The target was a DNA alkylation repair enzyme from Lactobacillaceae.

Target sequence: MLLNLKELNWSKSDYEKFLTELESMSDPKYRERAVKIIVTAYPVIGISMSELRAIGKEISQGNPKEFLSIVGTENYEVVIIQAYVISNMKLTLTEFTSYCDEYLSKSNSWATCDMVIHFKQVLKYRDEFLNTIKSYLNSDNPWLQRSGLVFLLKFYNTAGYTDEILELATSIKSDEYYVQMGQAWLYAVIFPHDQERIYQIIAKEPQSKLAKLTVRKIKSLRHTNDDEKECLTAIIKK

Starting nanobody, numbered sequentially along its chain: QVQLQESGGGLVQPGGSLRLSCAASGTIDHFSELGWYRQAPGKERELVASIDFFEEEDYAESVEGRFTISRDNVKNTLYLQMNSLKPEDTAMYYCRDSFYDSWGQGTQVTVSS

Co-folded model of the target and the binder:
């Protein structure tokens, strides 16, 4: 990167030069694979996640609010960089919520949704931000629904919230694959802490796609033993 | 489906280093965590290290600070750099794709004086 990102005031000219430099960072072999995995309507340049993380961190050390006021949707990578910038900022609840809403309005892929795992600001505002998460879960937009589930599984998987997040997750009735995978992922991270409730949830509709996805995801966990795998398999075969 | 092939194992003295490689062929899913597992004789397989799509790393407590997982997205290859090796690191090391539950054949690491 030839630009000194910390020094930019993010004029329109600065942003256009930034977009040009991002294009020069393309790796065509990585782009070819990334396009198959990410599945987004945005153009993909083909820049690694570690490079995007470093760019976002450097921007956050300069004038991040000016960047956030001008960043668009010209390609997938600028949307990811926007999330990394947000994740490195110290923000009030109001500022954080506003930046989350704007960022998620651009999300059109599992990869952009799941960037919220980096928004550690939630830990400071857990009780208050839960209302915003509930609004995402109640949206007609499956990418907002998924993002809400990812916030819950990342930041609310604690003893004080388990009952509430399970109630929220089980209330979602969606045929969307990435929403169902978000539900399955949430159930999977709870499984080590509350196996009996997860067994009960699976057993309610053991032939459903969601139950089968949940079992597959739990079996993939590094701590799931052979007895647990056999029990899970037996439940969905009934 | 993904096929995995490990290499780089061997015999090393305590305190030595080895670098394991895992070549991946076929399709890797966006939900795949790639990881290194190990199994000593008579014991269960255990996680050593994993890396996800966002290149976020996770390590077993017993190896943290000594081992480093990495991924070359161009070559589609997973690596494990093992430093400060101890006799208890002796095991067969396996590469795994979590989404497909696919395993390589394994590569032996033996740490003995």
């Amino acid at each position: 990167m030839l630009l000194n990102l910390k020094e930019l005031n993010w004029s329109k000219s600065d942003y256009e030069k930034f977009l040009t430099e991002l294009e020069s960072m393309s790796d065509p072999k990585y782009r070819e694979r990334a396009v198959k995995i990410i599945v987004t309507a945005y153009p993909v340049i083909g820049i690694s996640m570690s490079e995007l993380r470093a760019i976002g961190k450097e921007i956050s050390q300069g004038n991040p609010k000016e960047f956030l006021s001008i960043v668009g949707t010209e390609n997938y990578e600028v949307v990811i960089i926007q999330a990394y910038v947000i994740s490195n900022m110290k923000l009030t609840l109001t500022e954080f919520t506003s930046y989350c809403d704007e960022y998620l309005s651009k999300s059109n892929s599992w990869a952009t949704c799941d960037m919220v795992i980096h928004f550690k600001q939630v830990l400071k505002y857990r009780d208050e931000f839960l209302n915003t998460i509930k609004s995402y879960l109640n949206s007609d937009n499956p990418w907002l629904q998924r993002s809400g589930l990812v916030f819950l599984l990342k930041f609310y998987n604690t003893a004080g919230y388990t009952d509430e997040i399970l109630e929220l997750a089980t209330s979602i009735k969606s045929d969307e694959y990435y929403v169902q995978m978000g539900q399955a992922w949430l159930y999977a991270v709870i499984f080590p802490h509350d196996q009996e409730r997860i067994y009960q949830i699976i057993a309610k509709e053991p032939q459903s796609k969601l139950a089968k996805l949940t079992v597959r995801k739990i079996k993939s966990l590094r701590h799931t033993n052979d007895d647990e795998k056999e029990c899970l398999t037996a439940i969905i075969k009934k | 489906q993904v096929q995995l092939q490990e290499s780089g194992g061997g015999l090393v003295q305590p305190g030595g280093s080895l670098r394991l490689s895992c070549a991946a062929s076929g399709t890797i899913d966006h939900f795949s965590e790639l990881g290194w597992y190990r199994q000593a004789p008579g014991k269960e397989r255990e996680l050593v290290a994993s890396i996800d799509f966002f290149e976020e790393e996770d390590y077993a407590e017993s190896v943290e600070g000594r081992f480093t997982i990495s991924r070359d997205n161009v070559k589609n290859t997973l690596y494990l750099q093992m430093n400060s090796l101890k006799p208890e690191d002796t095991a067969m090391y396996y590469c795994r794709d979590s989404f497909y539950d696919s395993w390589g054949q394994g590569t032996q690491v033996t740490v003995s004086s």

Every judgement of binding here, like every structure, came from computed predictions rather than measurement.

## Mutant 1: Y100L

The binder's Tyr100, in CDR3, only grazed target Arg216. The predicted effect of Y100L was to reduce binding relative to the starting sequence, which remained the parent. The mutant could not be placed reliably on the target, and so marginal an original contact did not explain the loss.

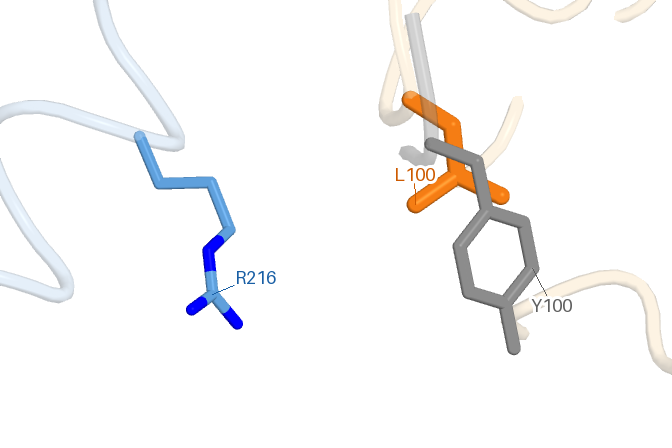
Y100L beside target Arg216, with the old side chain in gray, the new one in orange and the target in blue. These views use one predicted model apiece and draw its polar contacts as dashes; some don't hold up in repeat predictions, and the text doesn't count them.

## Mutant 2: I28T

Ile28, in CDR1, lay just within reach of target Ile37. Put simply, I28T was predicted to make the binder hold more tightly, and it entered the parent sequence. Thr28 made no lasting contact in this model. Nearby, binder Phe31 exchanged target Arg146 for Trp110, while binder His30 left target Trp110 and Tyr178. The smaller, polar residue may have acted indirectly, by letting the loop settle differently.

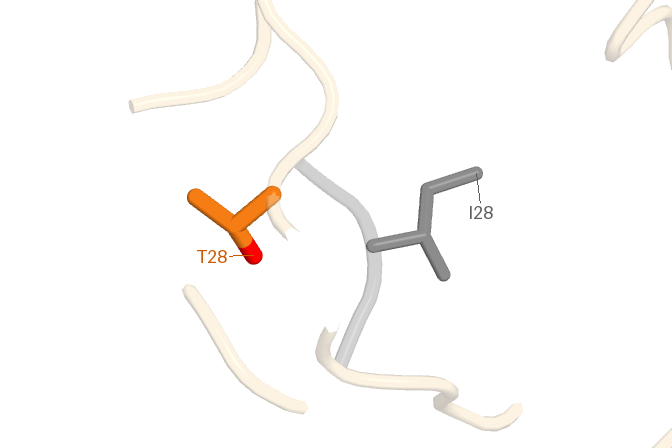
I28T, with the old binder laid onto the new pose and no target residue near enough to draw.

## Mutant 3: D29Y

D29Y replaced a CDR1 aspartate that brushed target Lys36 and Ile37. The computed verdict was a loss, and the parent sequence was kept. Tyr29 found no steady partner, and binder Phe31 moved from target Trp110 to Tyr30 and Arg33. Binder Glu55 and Val74 lost their packing against target Met49 and Lys29, respectively. The ring appeared to disturb other contacts while adding none of its own.

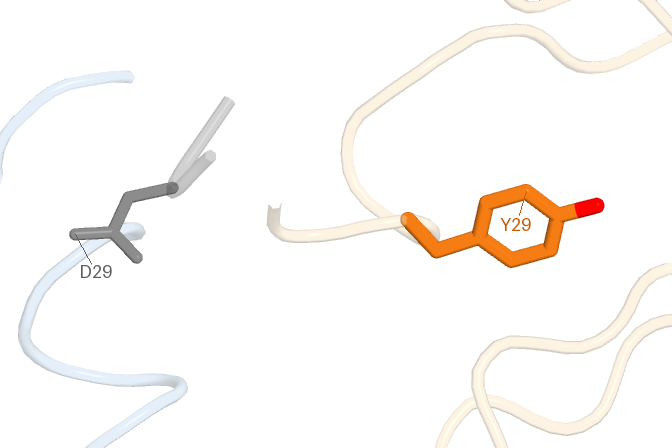
D29Y, with the old binder laid onto the new pose and no target residue within drawing range.

## Mutant 4: F53L, E56D, Y100W

In CDR2, F53L replaced a ring nestled against target Ile37, Ile38, Met49, Trp110 and Ala111, and E56D shortened a side chain that formed a salt bridge with target Arg53 and rested on His118. Y100W altered a residue with no steady contact. The binder bearing all three fell far below the parent sequence in predicted binding and was dropped. No dependable pose emerged. Poorer filling of the hydrophobic patch was plausible, but the three effects could not be separated.

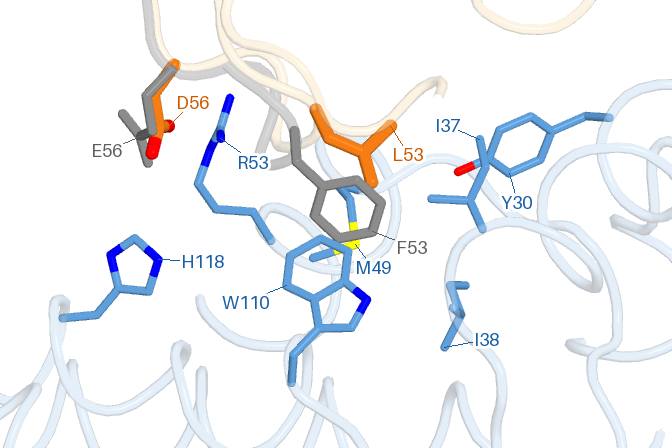
F53L and E56D laid onto the earlier pose, among target Tyr30, Ile37, Ile38, Met49, Arg53, Trp110 and His118.

## Mutant 5: D29F, S98D, Y100R

D29F, S98D and Y100R changed three peripheral binder residues: Asp29 skirted target Lys36 and Ile37, Ser98 skirted target Ser220, and Tyr100 had no regular partner. The prediction marked this mutant as a much worse binder, and it was discarded. Its placement was uncertain, and the sparse original contacts offered no explanation.

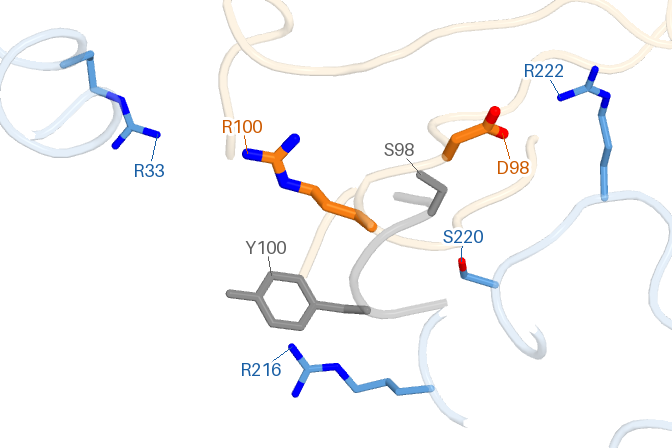
S98D and Y100R, with target Arg33, Arg216, Ser220 and Arg222.

## Mutant 6: F54Y, E55L, Y100E

F54Y and E55L altered CDR2, alongside Y100E at the unengaged CDR3 position. Binder Phe54 had lain against target Met49, Asp114, Met115 and Ile117, with a backbone hydrogen bond to Arg53. Binder Glu55 had hydrogen-bonded to target Ser50 and the Met49 backbone. The outcome was a large predicted loss of binding, so the parent sequence stood. No convincing complex was found. Leucine could not reproduce the carboxylate's hydrogen bonds, and the added hydroxyl may have been awkward to bury, though neither cause was isolated.

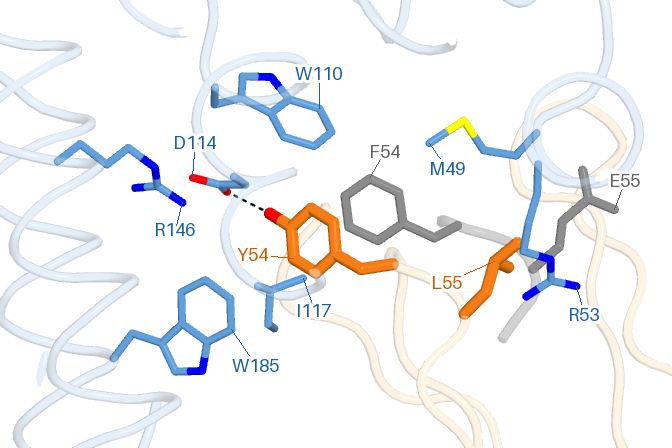
F54Y and E55L, with target Met49, Arg53, Trp110, Asp114, Ile117, Arg146 and Trp185.

## Mutant 7: E56D

E56D, now alone, removed one methylene from the glutamate that paired with target Arg53 and leaned on His118. Its modelled effect was to improve binding, and it was carried forward. Asp56 kept the salt bridge and hydrogen-bonded to His118. Binder Glu33 also gained a salt bridge to target Arg222, and binder Glu55 a hydrogen bond to the backbone of target Ser50. The shorter side chain probably positioned its charge to serve both partners. This also suggested that the other substitutions had contributed to the loss in mutant 4.

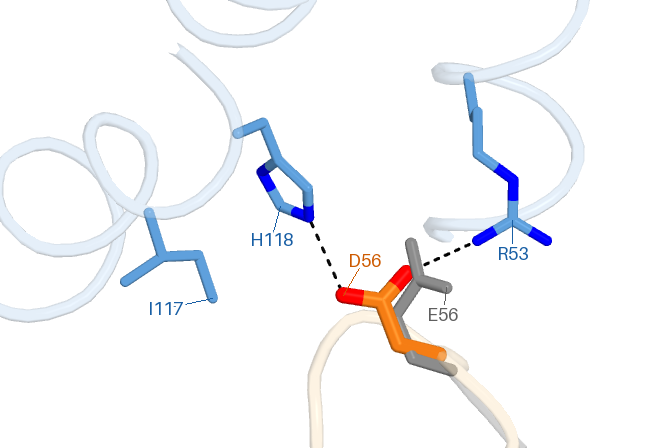
E56D, with target Arg53, Ile117 and His118.

## Mutant 8: D29Y

D29Y recurred in the new parent sequence, where Asp29 lightly touched target Ile37. In plain terms, the mutant was expected to bind less tightly, and it was not kept. Tyr29 made the same faint contact, while the bridge from binder Glu33 to target Arg222 disappeared. Again the ring seemed to unsettle a distant interaction without compensation.

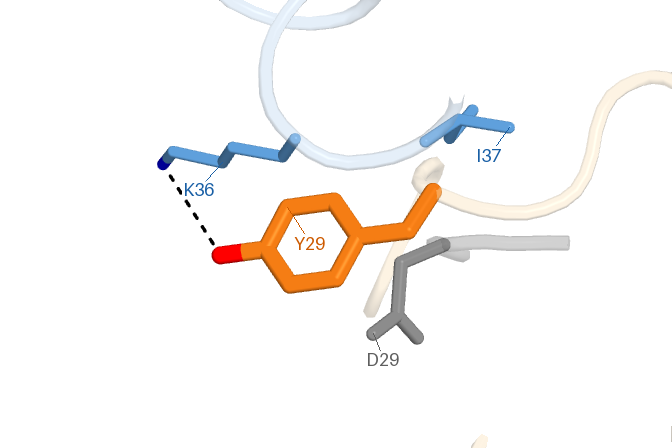
D29Y, with target Lys36 and Ile37.

## Mutant 9: E55G

E55G removed a side chain that lay against target Met49 and Ser50, hydrogen-bonding to both backbones and to the serine hydroxyl. The predicted verdict was a heavy loss, and Glu55 stayed. The mutant had no well-defined pose. Glycine probably forfeited a polar anchor and may also have loosened CDR2.

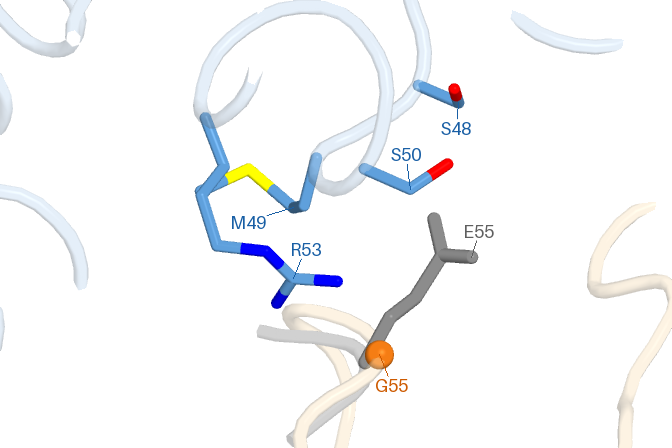
E55G laid onto the earlier pose, with target Ser48, Met49, Ser50 and Arg53.

## Mutant 10: R96K

R96K exchanged a CDR3 arginine that hydrogen-bonded to the backbone of target Ser220. The binder bearing it was predicted to underperform the parent sequence by a wide margin and was set aside. Lys96 lost that bond and merely brushed target Arg222. New packing of binder His30 on target Ile37, and of binder Asp56 on target His118, did not compensate. Since the charge was conserved, arginine's reach and bonding geometry probably mattered.

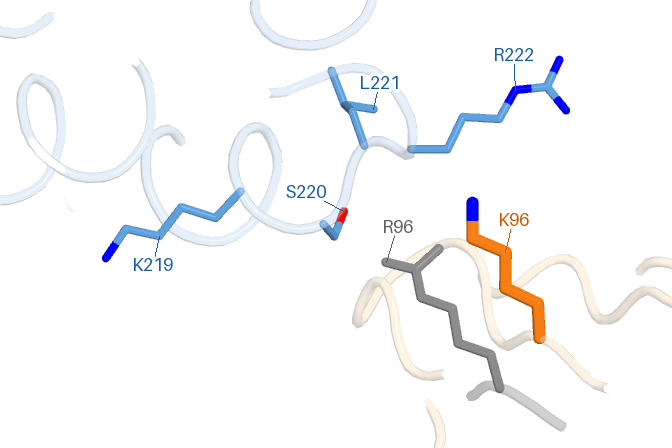
R96K, with target Lys219, Ser220, Leu221 and Arg222.

## Mutant 11: S50Y

S50Y enlarged the binder's own Ser50, a CDR2 residue hydrogen-bonded to target Arg222. The mutant was computed to be a far poorer binder, and serine was retained. No trustworthy pose was obtained; the ring may have been too bulky for a space suited to a small hydroxyl.

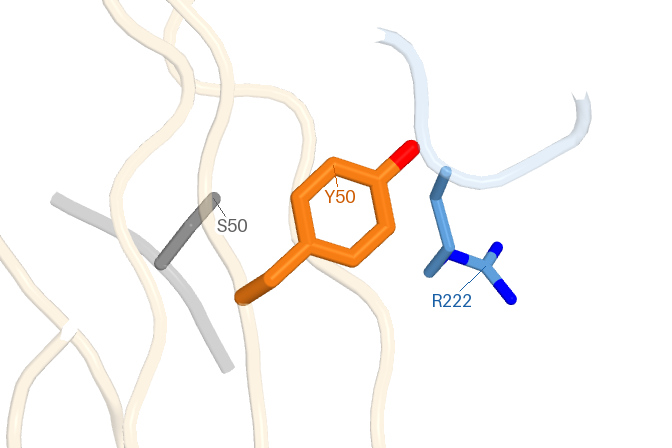
S50Y, with target Arg222.

## Mutant 12: T28I, F53P, S98D

T28I reverted a residue whose backbone now hydrogen-bonded to target Arg33. F53P removed the ring resting on target Ile38, Met49 and Trp110, and S98D replaced a serine that grazed target Ser220. The outcome was a large loss of predicted binding, leaving the parent sequence unchanged. The binder adopted a different pose, with Ile28 unengaged and Pro53 against target Trp185. Binder Asp98 formed a salt bridge with target Lys217 and a hydrogen bond with Ser220. Loss of the aromatic anchor was a likely, but unisolated, cause.

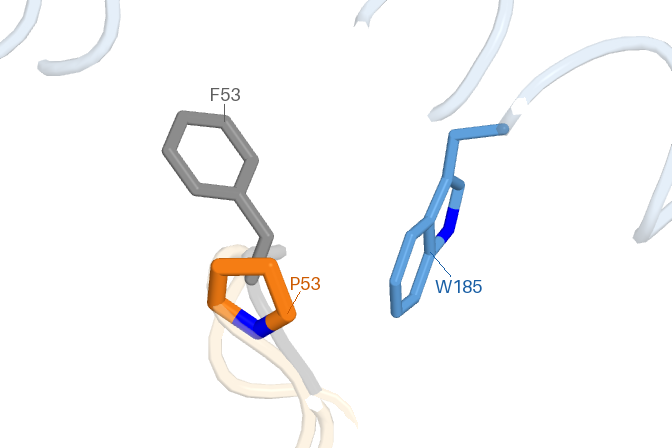
F53P beside target Trp185, with the old binder laid onto the new pose.

## Mutant 13: D29Y, F31P, D58F

D29Y and F31P replaced CDR1 residues in glancing contact with target Ile37 and Trp110, respectively, while D58F removed a CDR2 salt bridge to target Arg222. Their joint effect was to improve predicted binding, and all three entered the parent sequence. Tyr29 lay against target Arg33 and Lys36, Pro31 fitted against target Ile37 and Trp110, and Phe58 scarcely reached target Arg222. Proline may have stiffened CDR1 in a shape that accommodated the previously unfavorable tyrosine, although no single substitution could be credited.

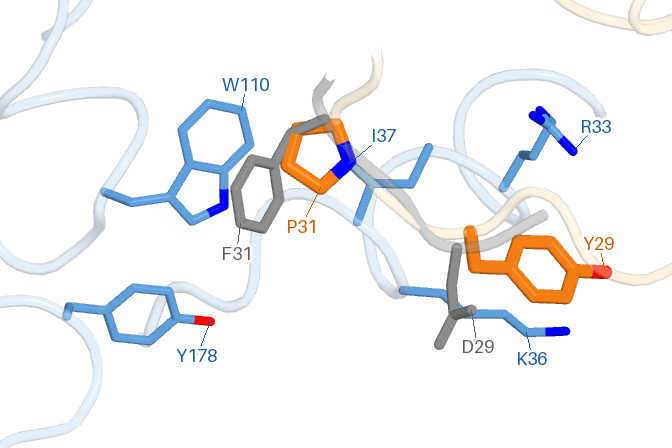
F31P and D29Y, with target Arg33, Lys36, Ile37, Trp110 and Tyr178.

## Mutant 14: S98T

S98T added a methyl group to the CDR3 serine at the edge of target Ser220. Simply put, the modelled binder held less tightly, and the substitution was rejected. Thr98 made fuller contact with Ser220, so the contacts did not explain the loss.

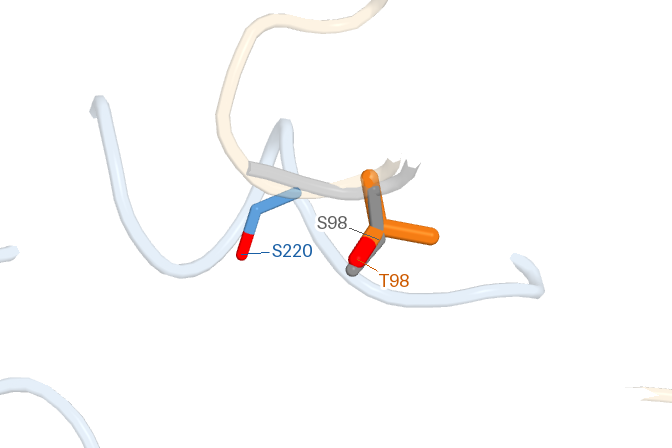
S98T, with target Ser220.

## Mutant 15: E55G

E55G was repeated, with Glu55 still bonded to target Met49 and Ser50 and its backbone now bonded to target Arg53. The computed verdict was again a severe loss, and the parent sequence was kept. The mutant found no reliable placement, suggesting that the remodelled CDR1 could not replace this anchor.

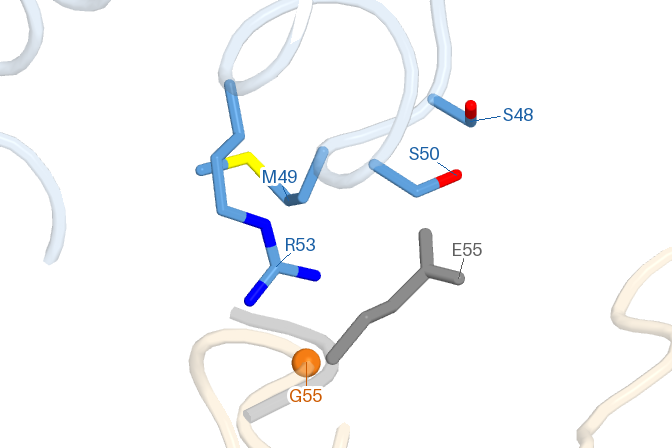
E55G superimposed on the earlier pose, beside target Ser48, Met49, Ser50 and Arg53.

## Mutant 16: Y29S

Y29S removed the ring lying against target Arg33 and Lys36. The binder bearing it was predicted to perform much like the parent sequence, which was retained. Ser29 only skimmed target Lys36 and Ile37. Binder Thr28 lost its hydrogen bonds to target Arg33 and binder Val74 left target Tyr30, while binder Glu33 gained contact with target Arg222. The tyrosine's packing therefore seemed dispensable to the gain in mutant 13.

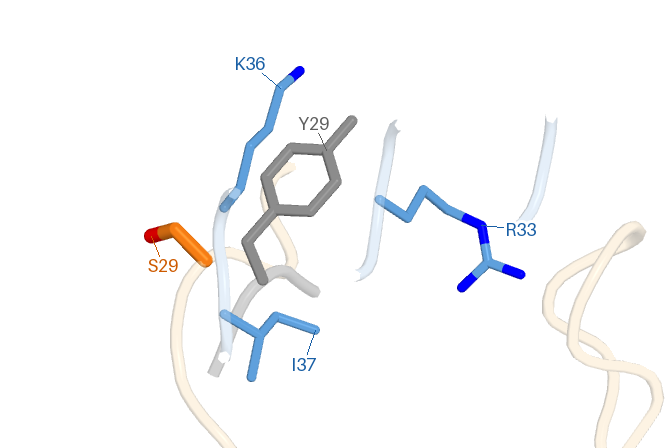
Y29S, with target Arg33, Lys36 and Ile37.

## The resulting design

The best design was mutant 13, which carried I28T, D29Y, F31P, E56D and D58F. It had a confidently modelled interface and far better predicted binding than the starting nanobody.

Final sequence: QVQLQESGGGLVQPGGSLRLSCAASGTTYHPSELGWYRQAPGKERELVASIDFFEDEFYAESVEGRFTISRDNVKNTLYLQMNSLKPEDTAMYYCRDSFYDSWGQGTQVTVSS

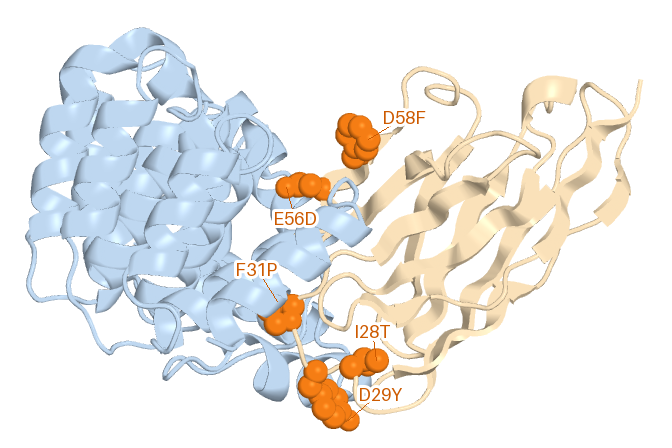
The final complex, with the target in pale blue, the binder in pale orange and the substituted side chains as orange spheres.

The predictions favored an interface centered on CDR2. Phenylalanines at binder positions 53 and 54 covered the largely hydrophobic surface around target Met49, although both were varied only in combination. Beside them, the preferred residues were glutamate at 55, bonding to target Met49 and Ser50, and the shorter aspartate at 56, engaging target Arg53 and His118. In CDR3, position 96 favored arginine over lysine for reaching the backbone of target Ser220. CDR1 did best with threonine at 28 and with proline at 31, introduced together with phenylalanine at 58; in that setting, position 29 accepted tyrosine or serine.

The predictions disfavored glycine at binder position 55, tyrosine at 50, threonine at 98, and tyrosine at 29 without its accompanying substitutions. Every mutant that replaced binder Tyr100 also fared worse, a warning against assuming that a residue with few contacts is free to change.